Biochemist: The target is a Bacillota protein containing a cyanophage baseplate Pam3 plug gp18 domain, possibly shown here as that domain alone: MVNKINLTSIIDQTFSMTISWEDKNRSFTIHQSWNEEAEYWTIDLYDGNYRPLIMGIPLLCGHDLLEQYQYMQIGSLYIVNTGDSSIEQPSLMDIGNFELLWVTE

The binder is a nanobody, and both chains are numbered sequentially. The starting design is: QVQLQESGGGLVQAGGSLRLSCAASGSLSSIYLVGWYRQAPGKQRELVAVIINGKPNYADSVKGRFTISRDNAKNTVYLQMDSLRPEDTAVYYCNAQGGRGVPAAYWGQGTQVTVSS

Structure prediction before any mutation:
């Protein structure tokens, strides 16, 4: 199953969602921030009780953001360009042209 | 560069079936994600189904009714749509995403699917 998560241009935004997973609903919280020095967006992932799971995930297209965390069994995460095809990676002004796909099974 | 062209849309009665095709021109060797989005009038474009590294994934609204597949020999992605409902009426778009070395997105022009009650 794949869930689409919309992103906003708000720096240091925290938001929660519920992901359906077969027999259960699972809640997560995401904190989104901009790394000014490295010039890319990052997210911190928390569980439904706001306990940290993974901190500082770079939002970069082209691979599973959770590739090295598959042992945690929380699925796979991709950021994809849904807008202008000339934009390779999310920047500060164009994050709204990208969306986050959370793949669960 | 990759160019995508959808076909197979049309008018169909509720409960019927359609198969959409997305023919790609150019190399898909760097593409790790191909799939289908749809957009109904007055609504945001929504994800329908994707193949990520060869594995099909579906939005909850179409799971069990739609099947995505890929024919590598024909360089074509298919969406088999069964048990169609009026709410499936939309323009359907093919999409492909490049991997880490070529992280570009490609879109087709769209094909109209209309499901009458």
């Amino acid at each position: 199953m794949v869930n689409k998560i919309n992103l906003t241009s708000i720096i240091d935004q925290t938001f929660s969602m519920t992901i359906s997973w077969e027999d259960k609903n699972r809640s997560f919280t995401i904190h989104q921030s901009w790394n000014e020095e490295a010039e890319y967006w990052t997210i911190d992932l928390y569980d439904g009780n706001y306990r940290p799971l993974i901190m500082g995930i770079p939002l970069l297209c082209g691979h599973d953001l959770l590739e090295q965390y598959q042992y945690m069994q929380i699925g796979s995460l991709y950021i994809v360009n849904t807008g202008d095809s000339s934009i390779e990676q999310p920047s500060l002004m164009d994050i709204g042209n990208f969306e986050l796909l959370w793949v669960t099974e | 560069q990759v160019q995508l062209q959808e076909s197979g849309g049309g008018l169909v009665q509720a409960g019927g079936s359609l198969r959409l095709s997305c023919a790609a021109s150019g190399s898909l060797s760097s593409i790790y994600l191909v799939g289908w989005y749809r957009q109904a009038p007055g609504k945001q474009r929504e994800l329908v189904a994707v193949i990520i590294n060869g594995k099909p994934n579906y939005a909850d609204s179409v799971k069990g009714r739609f099947t995505i597949s890929r024919d590598n020999a024909k360089n074509t992605v298919y969406l088999q749509m069964d048990s169609l409902r009026p709410e499936d009426t939309a323009v359907y778009y093919c999409n492909a995403q490049g991997g880490r070395g070529v992280p570009a997105a490609y879109w087709g022009q769209g094909t109209q699917v209309t499901v009458s009650s």

How does it sit?

Structural biologist: All structures and effects here come from computation, not experiment. The binder's Y58 pairs backbone to backbone with target V2, which binder L47 and N57 also touch. Binder Y32 and I52 rest against target Y78. In the framework, Y37 and R45 hydrogen-bond to target E99 and K4, while CDR3 reaches target H63, V80, N81 and E88.

Biochemist: Does Y to L at position 32, with A to T at 105, impair predicted binding?

Structural biologist: No, predicted binding is about the same. In CDR1, leucine covers target G62 and Y78 as tyrosine did. In CDR3, threonine keeps alanine's contact with target N81, adds a hydrogen bond to its backbone and touches target S85. The starting design remains the baseline.

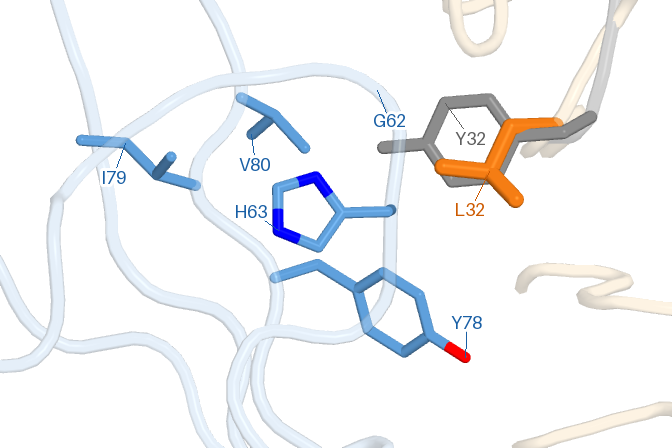
Y to L at position 32 near target G62 and Y78, with the old side chain gray, the new one orange and target residues blue. Throughout, dashed lines are the polar contacts of just the one model drawn; the description keeps to bonds found in a majority of the models.

Biochemist: Would one expect L to T at 33, with K to S at 55, to weaken binding?

Structural biologist: Yes, binding is predicted to be weaker. Binder L33 only grazes target V80 and L101, and binder K55 grazes target E105. The variant has no reliable pose, so lost hydrophobic bulk and lost positive charge are only possible explanations.

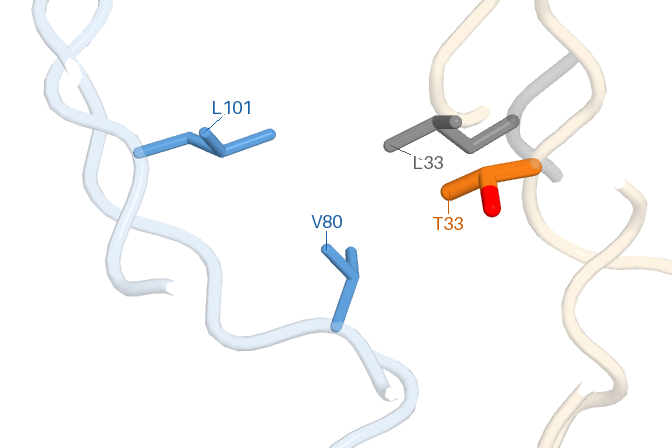
L to T at position 33, with target V80 and L101.

Biochemist: What happens to complex formation with Y to T at 32 and G to S at 99?

Structural biologist: It is predicted to be disfavoured, and the placement becomes uncertain. Threonine may be too short to cover target G62 and Y78, while serine could restrict CDR3 where glycine skims target G62.

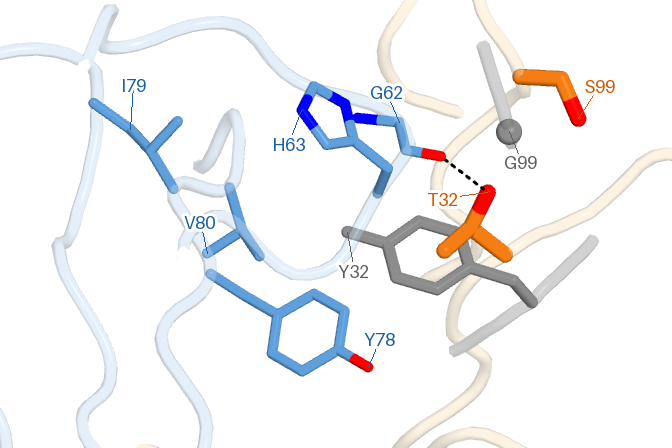
Y to T at position 32 and G to S at 99, with target G62, H63 and Y78.

Biochemist: Is modelled binding impaired by L to V at 33 with N to W at 57?

Structural biologist: In the prediction, yes. Valine shortens a side chain near target V80 and L101, and tryptophan puts a large ring where CDR2 meets target V2. Crowding is plausible, but there is no dependable pose to show it.

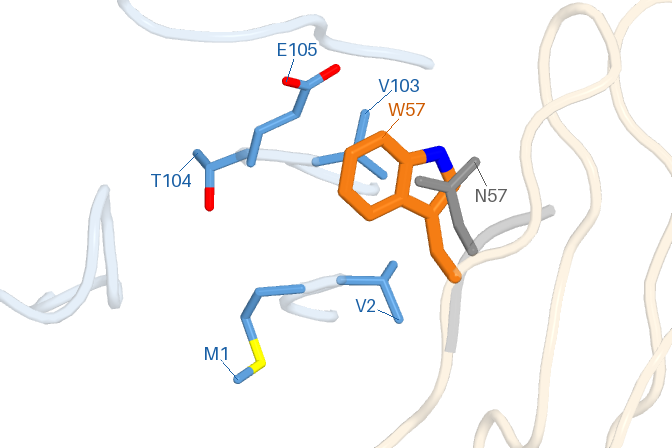
N to W at position 57, with target M1, V2 and V103.

Biochemist: Is the variant with L to V at 33 and G to I at 98 expected to bind less well than the baseline?

Structural biologist: Yes, predicted binding is weaker, again without a settled pose. Binder G98 lightly touches target G62, and a branched side chain might distort the loop there. The shortened residue 33 could equally be responsible.

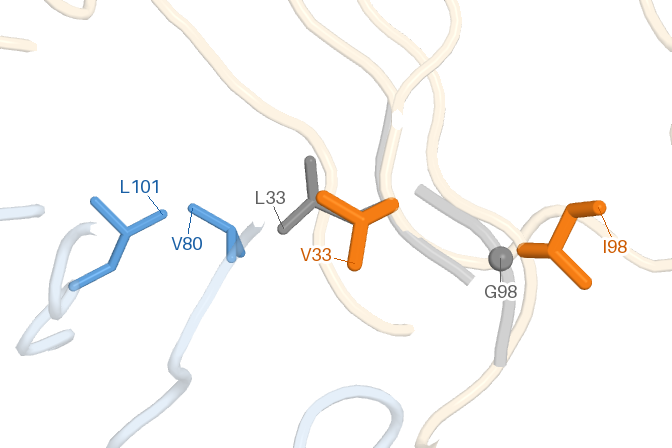
L to V at position 33 and G to I at 98, laid onto the earlier pose, with target V80 and L101.

Biochemist: What is the forecast for I to V at 52 with G to P at 99?

Structural biologist: The complex is predicted to be less favourable. Valine trims the side chain lying against target Y78, and proline constrains the backbone near target G62. With no trustworthy pose, the cause stays open.

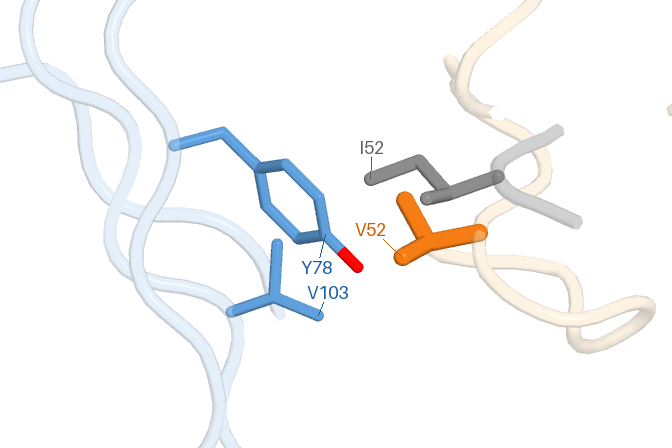
I to V at position 52, with target Y78 and V103.

Biochemist: Does N to A at 57, with A to T at 105, impair computed binding?

Structural biologist: No, predicted binding improves greatly, and this becomes the baseline. Alanine keeps the contact with target V2 without holding a polar amide against that hydrophobic residue. Threonine again adds a hydrogen bond to the backbone of target N81. It brought no net gain alongside L32, which hints that A57 matters, but neither replacement is seen alone.

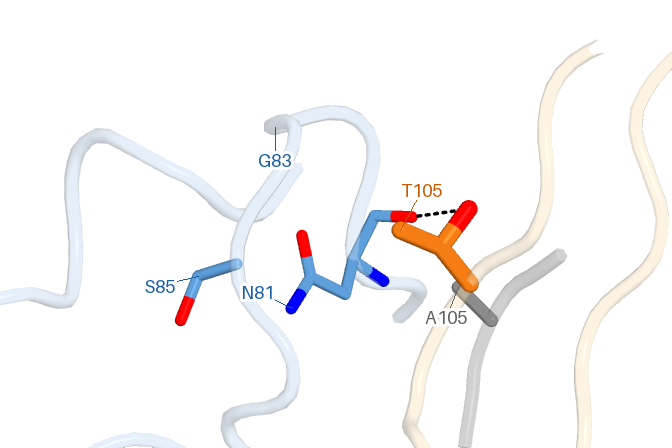
A to T at position 105, with target N81, G83 and S85.

Biochemist: Would Q to E at 97, with P to L at 103, be expected to bind less well?

Structural biologist: Yes, a weaker complex is expected. Leucine reaches target C61 and Q89, whereas this baseline's proline has no stable contact. Glutamate stays against target V80 but loses the hydrogen bond to the backbone of target N81, perhaps because it lacks glutamine's donor group.

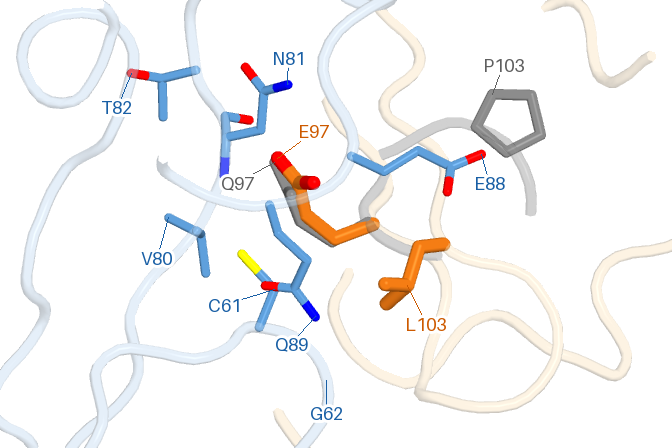
P to L at position 103 and Q to E at 97, with the old binder laid onto the new pose, near target C61, V80, N81 and Q89.

Biochemist: How does complex formation respond to Y to L at 32 with P to G at 103?

Structural biologist: It is predicted to suffer. Leucine retains target G62 and Y78, glycine's backbone gains hydrogen bonds to target N81 and E88, and binder N53 gains one to target Y78. These contacts do not explain the decline, though losing proline's rigidity might.

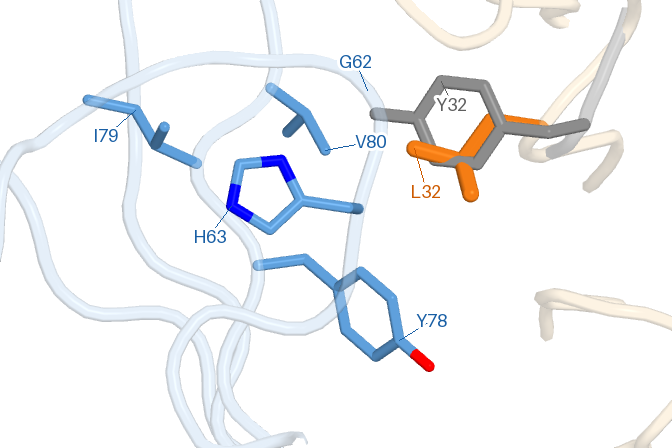
Y to L at position 32, with target G62 and Y78.

Biochemist: Does Y to N at 32, with T to Y at 105, harm modelled binding?

Structural biologist: Yes, predicted binding falls sharply. Asparagine trades packing on target G62 and Y78 for a hydrogen bond to the latter. The new tyrosine still bonds to the backbone of target N81 but lies against target C61 and E88. The pose changes, suggesting that the original fit does not accommodate this pair.

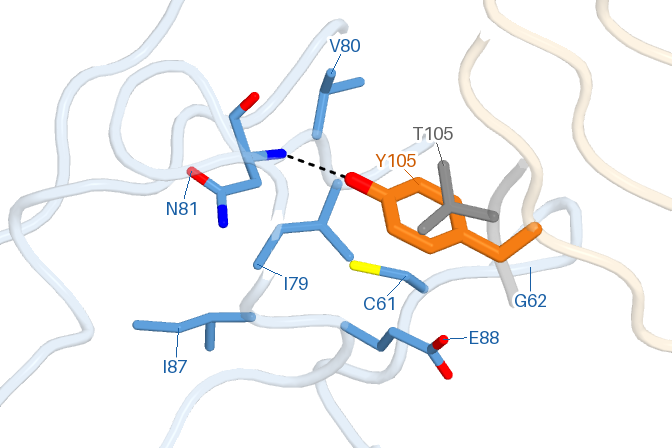
T to Y at position 105, with the old binder laid onto the new pose, near target C61, N81 and E88.

Biochemist: Is the variant with G to A at 101 and P to D at 103 expected to bind less well?

Structural biologist: Yes, binding is predicted to be much weaker. The backbone hydrogen bond from binder G101 to target E88 disappears. Aspartate also brings a negative charge close to that glutamate, where proline was neutral, so repulsion probably contributes.

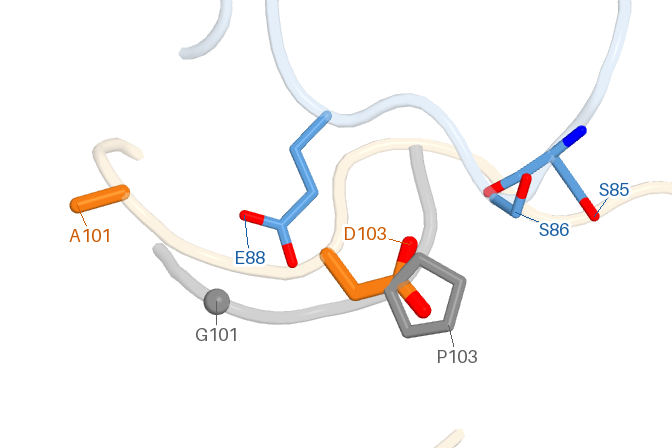
P to D at position 103 and G to A at 101, with target S85, S86 and E88.

Biochemist: What is predicted for N to L at 53 with A to V at 104?

Structural biologist: Complex formation is predicted to be strongly disfavoured. Residue 53 only brushes target Y78 either way. Residue 104 moves from target N81 to target E88, so its extra bulk may displace CDR3, though that small change hardly explains so large a loss.

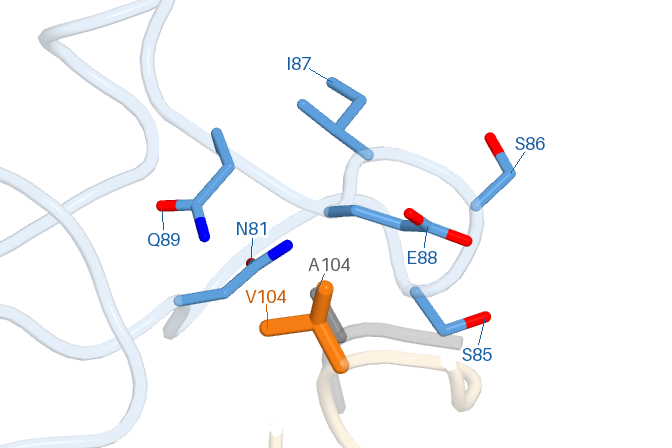
A to V at position 104, with target N81 and E88.

Biochemist: Is computed binding impaired by G to I at 101 with T to I at 105?

Structural biologist: Severely, according to the prediction, and no convincing pose emerges. Isoleucine lacks threonine's hydroxyl beside target N81, and at 101 it may hinder the backbone shape that lets glycine bond to target E88.

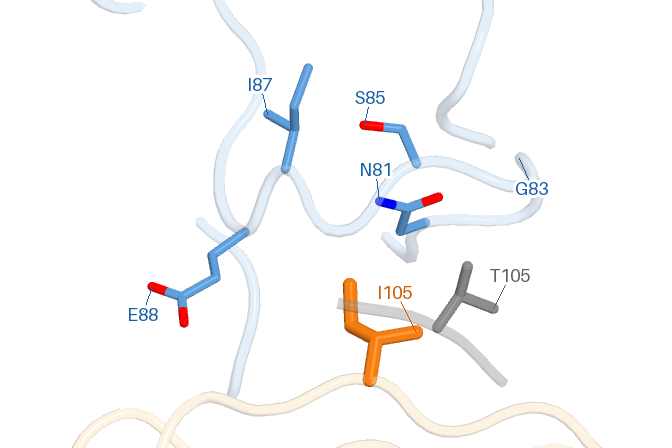
T to I at position 105, with target N81, S85 and E88.

Biochemist: Would N to D at 53, with R to L at 100, be expected to bind less well than the baseline?

Structural biologist: No, better binding is expected, and this is the new baseline. Arginine only grazed target E88, whereas leucine settles against target G62 and H63 and forms a backbone-to-backbone hydrogen bond with that glycine. Binder L33 also gains packing on target Y78. Aspartate makes no lasting contact where asparagine brushed target Y78, so leucine seems the likelier contributor, though they change together.

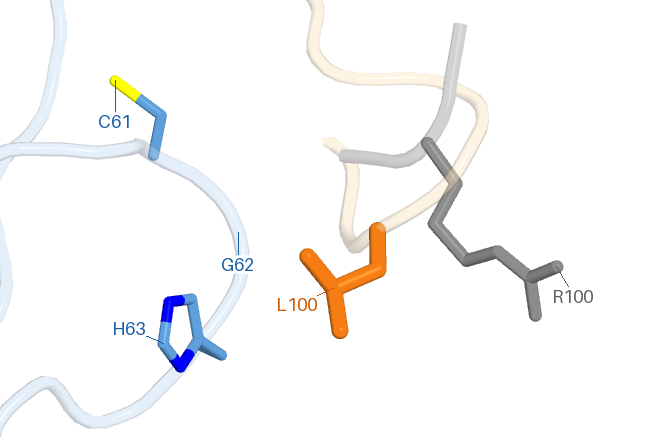
R to L at position 100, with the old binder laid onto the new pose, near target C61, G62 and H63.

Biochemist: What is the outlook for V to I at 50 with Q to Y at 97?

Structural biologist: The complex is predicted to be far less favourable. Isoleucine keeps target V2 and adds target L101. Tyrosine touches target C61 and V80 but gives up the bond to target N81. Binder L100 loses its packing and binder K55 its salt bridge to target E105, suggesting that added bulk disturbs the wider fit.

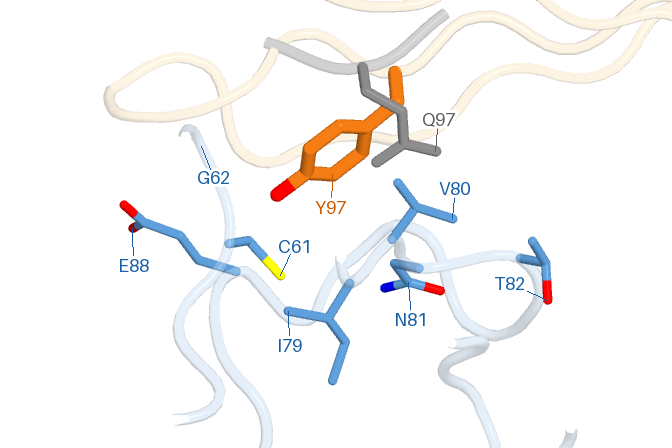
Q to Y at position 97, with target C61, V80 and N81.

Biochemist: Does L to I at 33, with A to F at 57, impair predicted binding?

Structural biologist: Yes, modelled binding is weaker. Isoleucine keeps target Y78, phenylalanine reaches beyond target V2 to V103, and binder Y32 gains a hydrogen bond to the backbone of target G62. The contacts offer no clear reason for the loss.

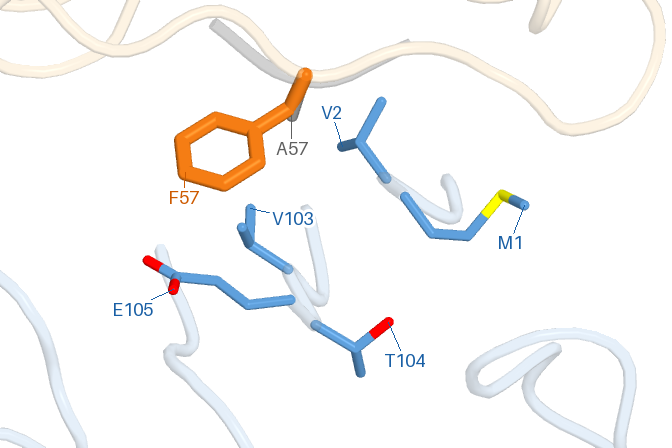
A to F at position 57, with target V2 and V103.

Biochemist: Would one expect V to Y at 50, with A to I at 57, to weaken binding?

Structural biologist: Yes, a large loss is expected. Isoleucine adds target V103, but tyrosine gives up target V2 and scarcely reaches target L101. Despite gains elsewhere, binder L33 leaves target Y78 and binder R45 loses its bonds to target K4 and T82. The larger pair may shift the binder.

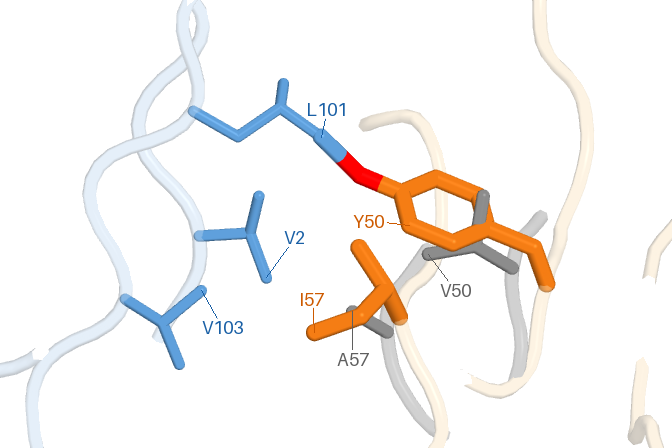
A to I at position 57 and V to Y at 50, with the old binder laid onto the new pose, near target V2, L101 and V103.

Biochemist: How does the complex fare with Y to L at 32 and L to N at 33?

Structural biologist: It is predicted to be strongly disfavoured. Both positions lose target Y78, leaving L32 on target G62 and N33 just brushing target V80. Binder K55 loses its salt bridge, and binder L100 leaves target H63. Since L32 was tolerated in one earlier variant, polar N33 is the stronger suspect.

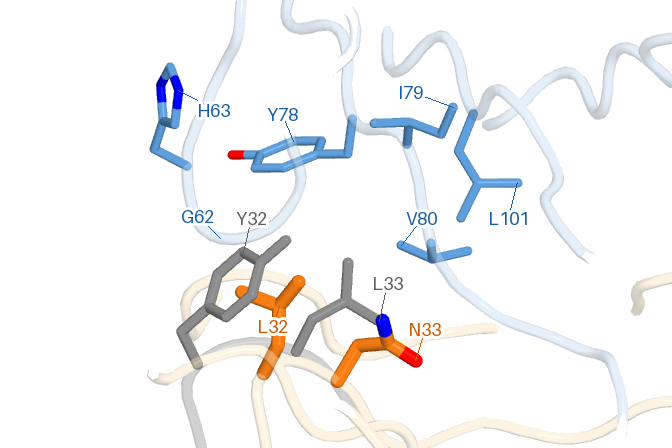
Y to L at position 32 and L to N at 33, with target G62, Y78 and V80.

Biochemist: Does Y to F at 32, with G to R at 98, impair modelled binding?

Structural biologist: No, predicted binding is comparable, and the baseline stays. Phenylalanine preserves packing on target G62 and Y78, while arginine finds no stable partner where glycine skimmed target G62. Binder V102 gains target E88, but binder L33, K55 and L100 each lose a contact.

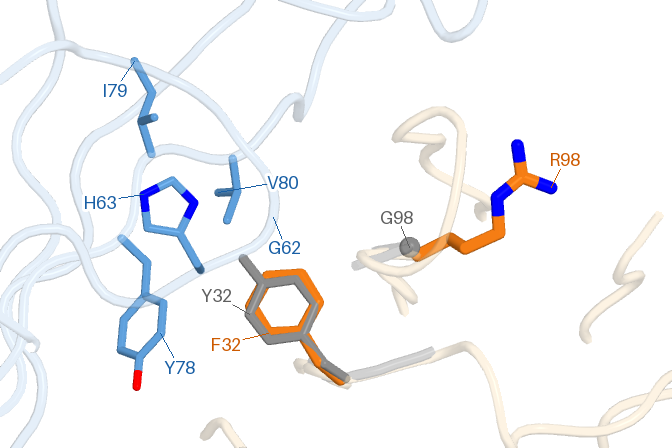
Y to F at position 32 and G to R at 98, with target G62 and Y78.

Biochemist: Which design is best overall?

Structural biologist: The one carrying N to D at 53, N to A at 57, R to L at 100 and A to T at 105. It has a confidently modelled interface and is predicted to bind far better than the start: QVQLQESGGGLVQAGGSLRLSCAASGSLSSIYLVGWYRQAPGKQRELVAVIIDGKPAYADSVKGRFTISRDNAKNTVYLQMDSLRPEDTAVYYCNAQGGLGVPATYWGQGTQVTVSS

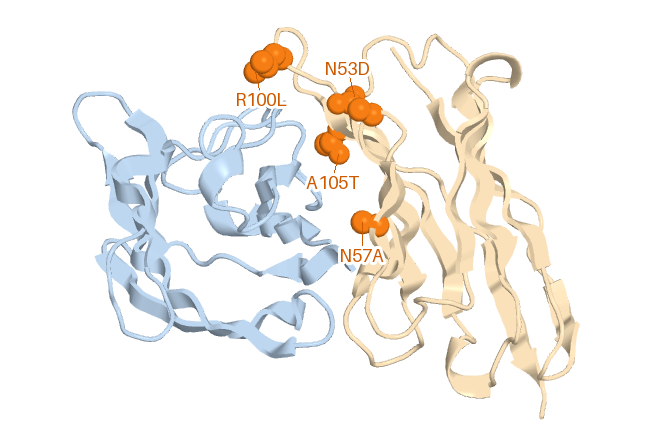
The final complex, with the target pale blue, the binder pale orange and side chains that differ from the start as orange spheres.

Biochemist: So what does this target want from a binder?

Structural biologist: The predictions favour hydrophobic cover around target Y78, from binder L33, I52 and a large residue at 32, where the hydroxyl seems dispensable. At target V2 they favour compact V50 and A57 beside the backbone pairing of Y58. In CDR3 they favour leucine at 100 against target G62 and H63, with Q97 and T105 bonding to the backbone of target N81. Binder Y37, R45 and W107 supply framework contacts, though none is varied.

They argue against bulk at 50, 57, 104 and 105, small polar residues at 32 and 33, negative charge near target E88, and replacing binder G99, G101 or P103. Every variant pairs two replacements, so these preferences are inferences, and extra contacts alone do not ensure better predicted binding.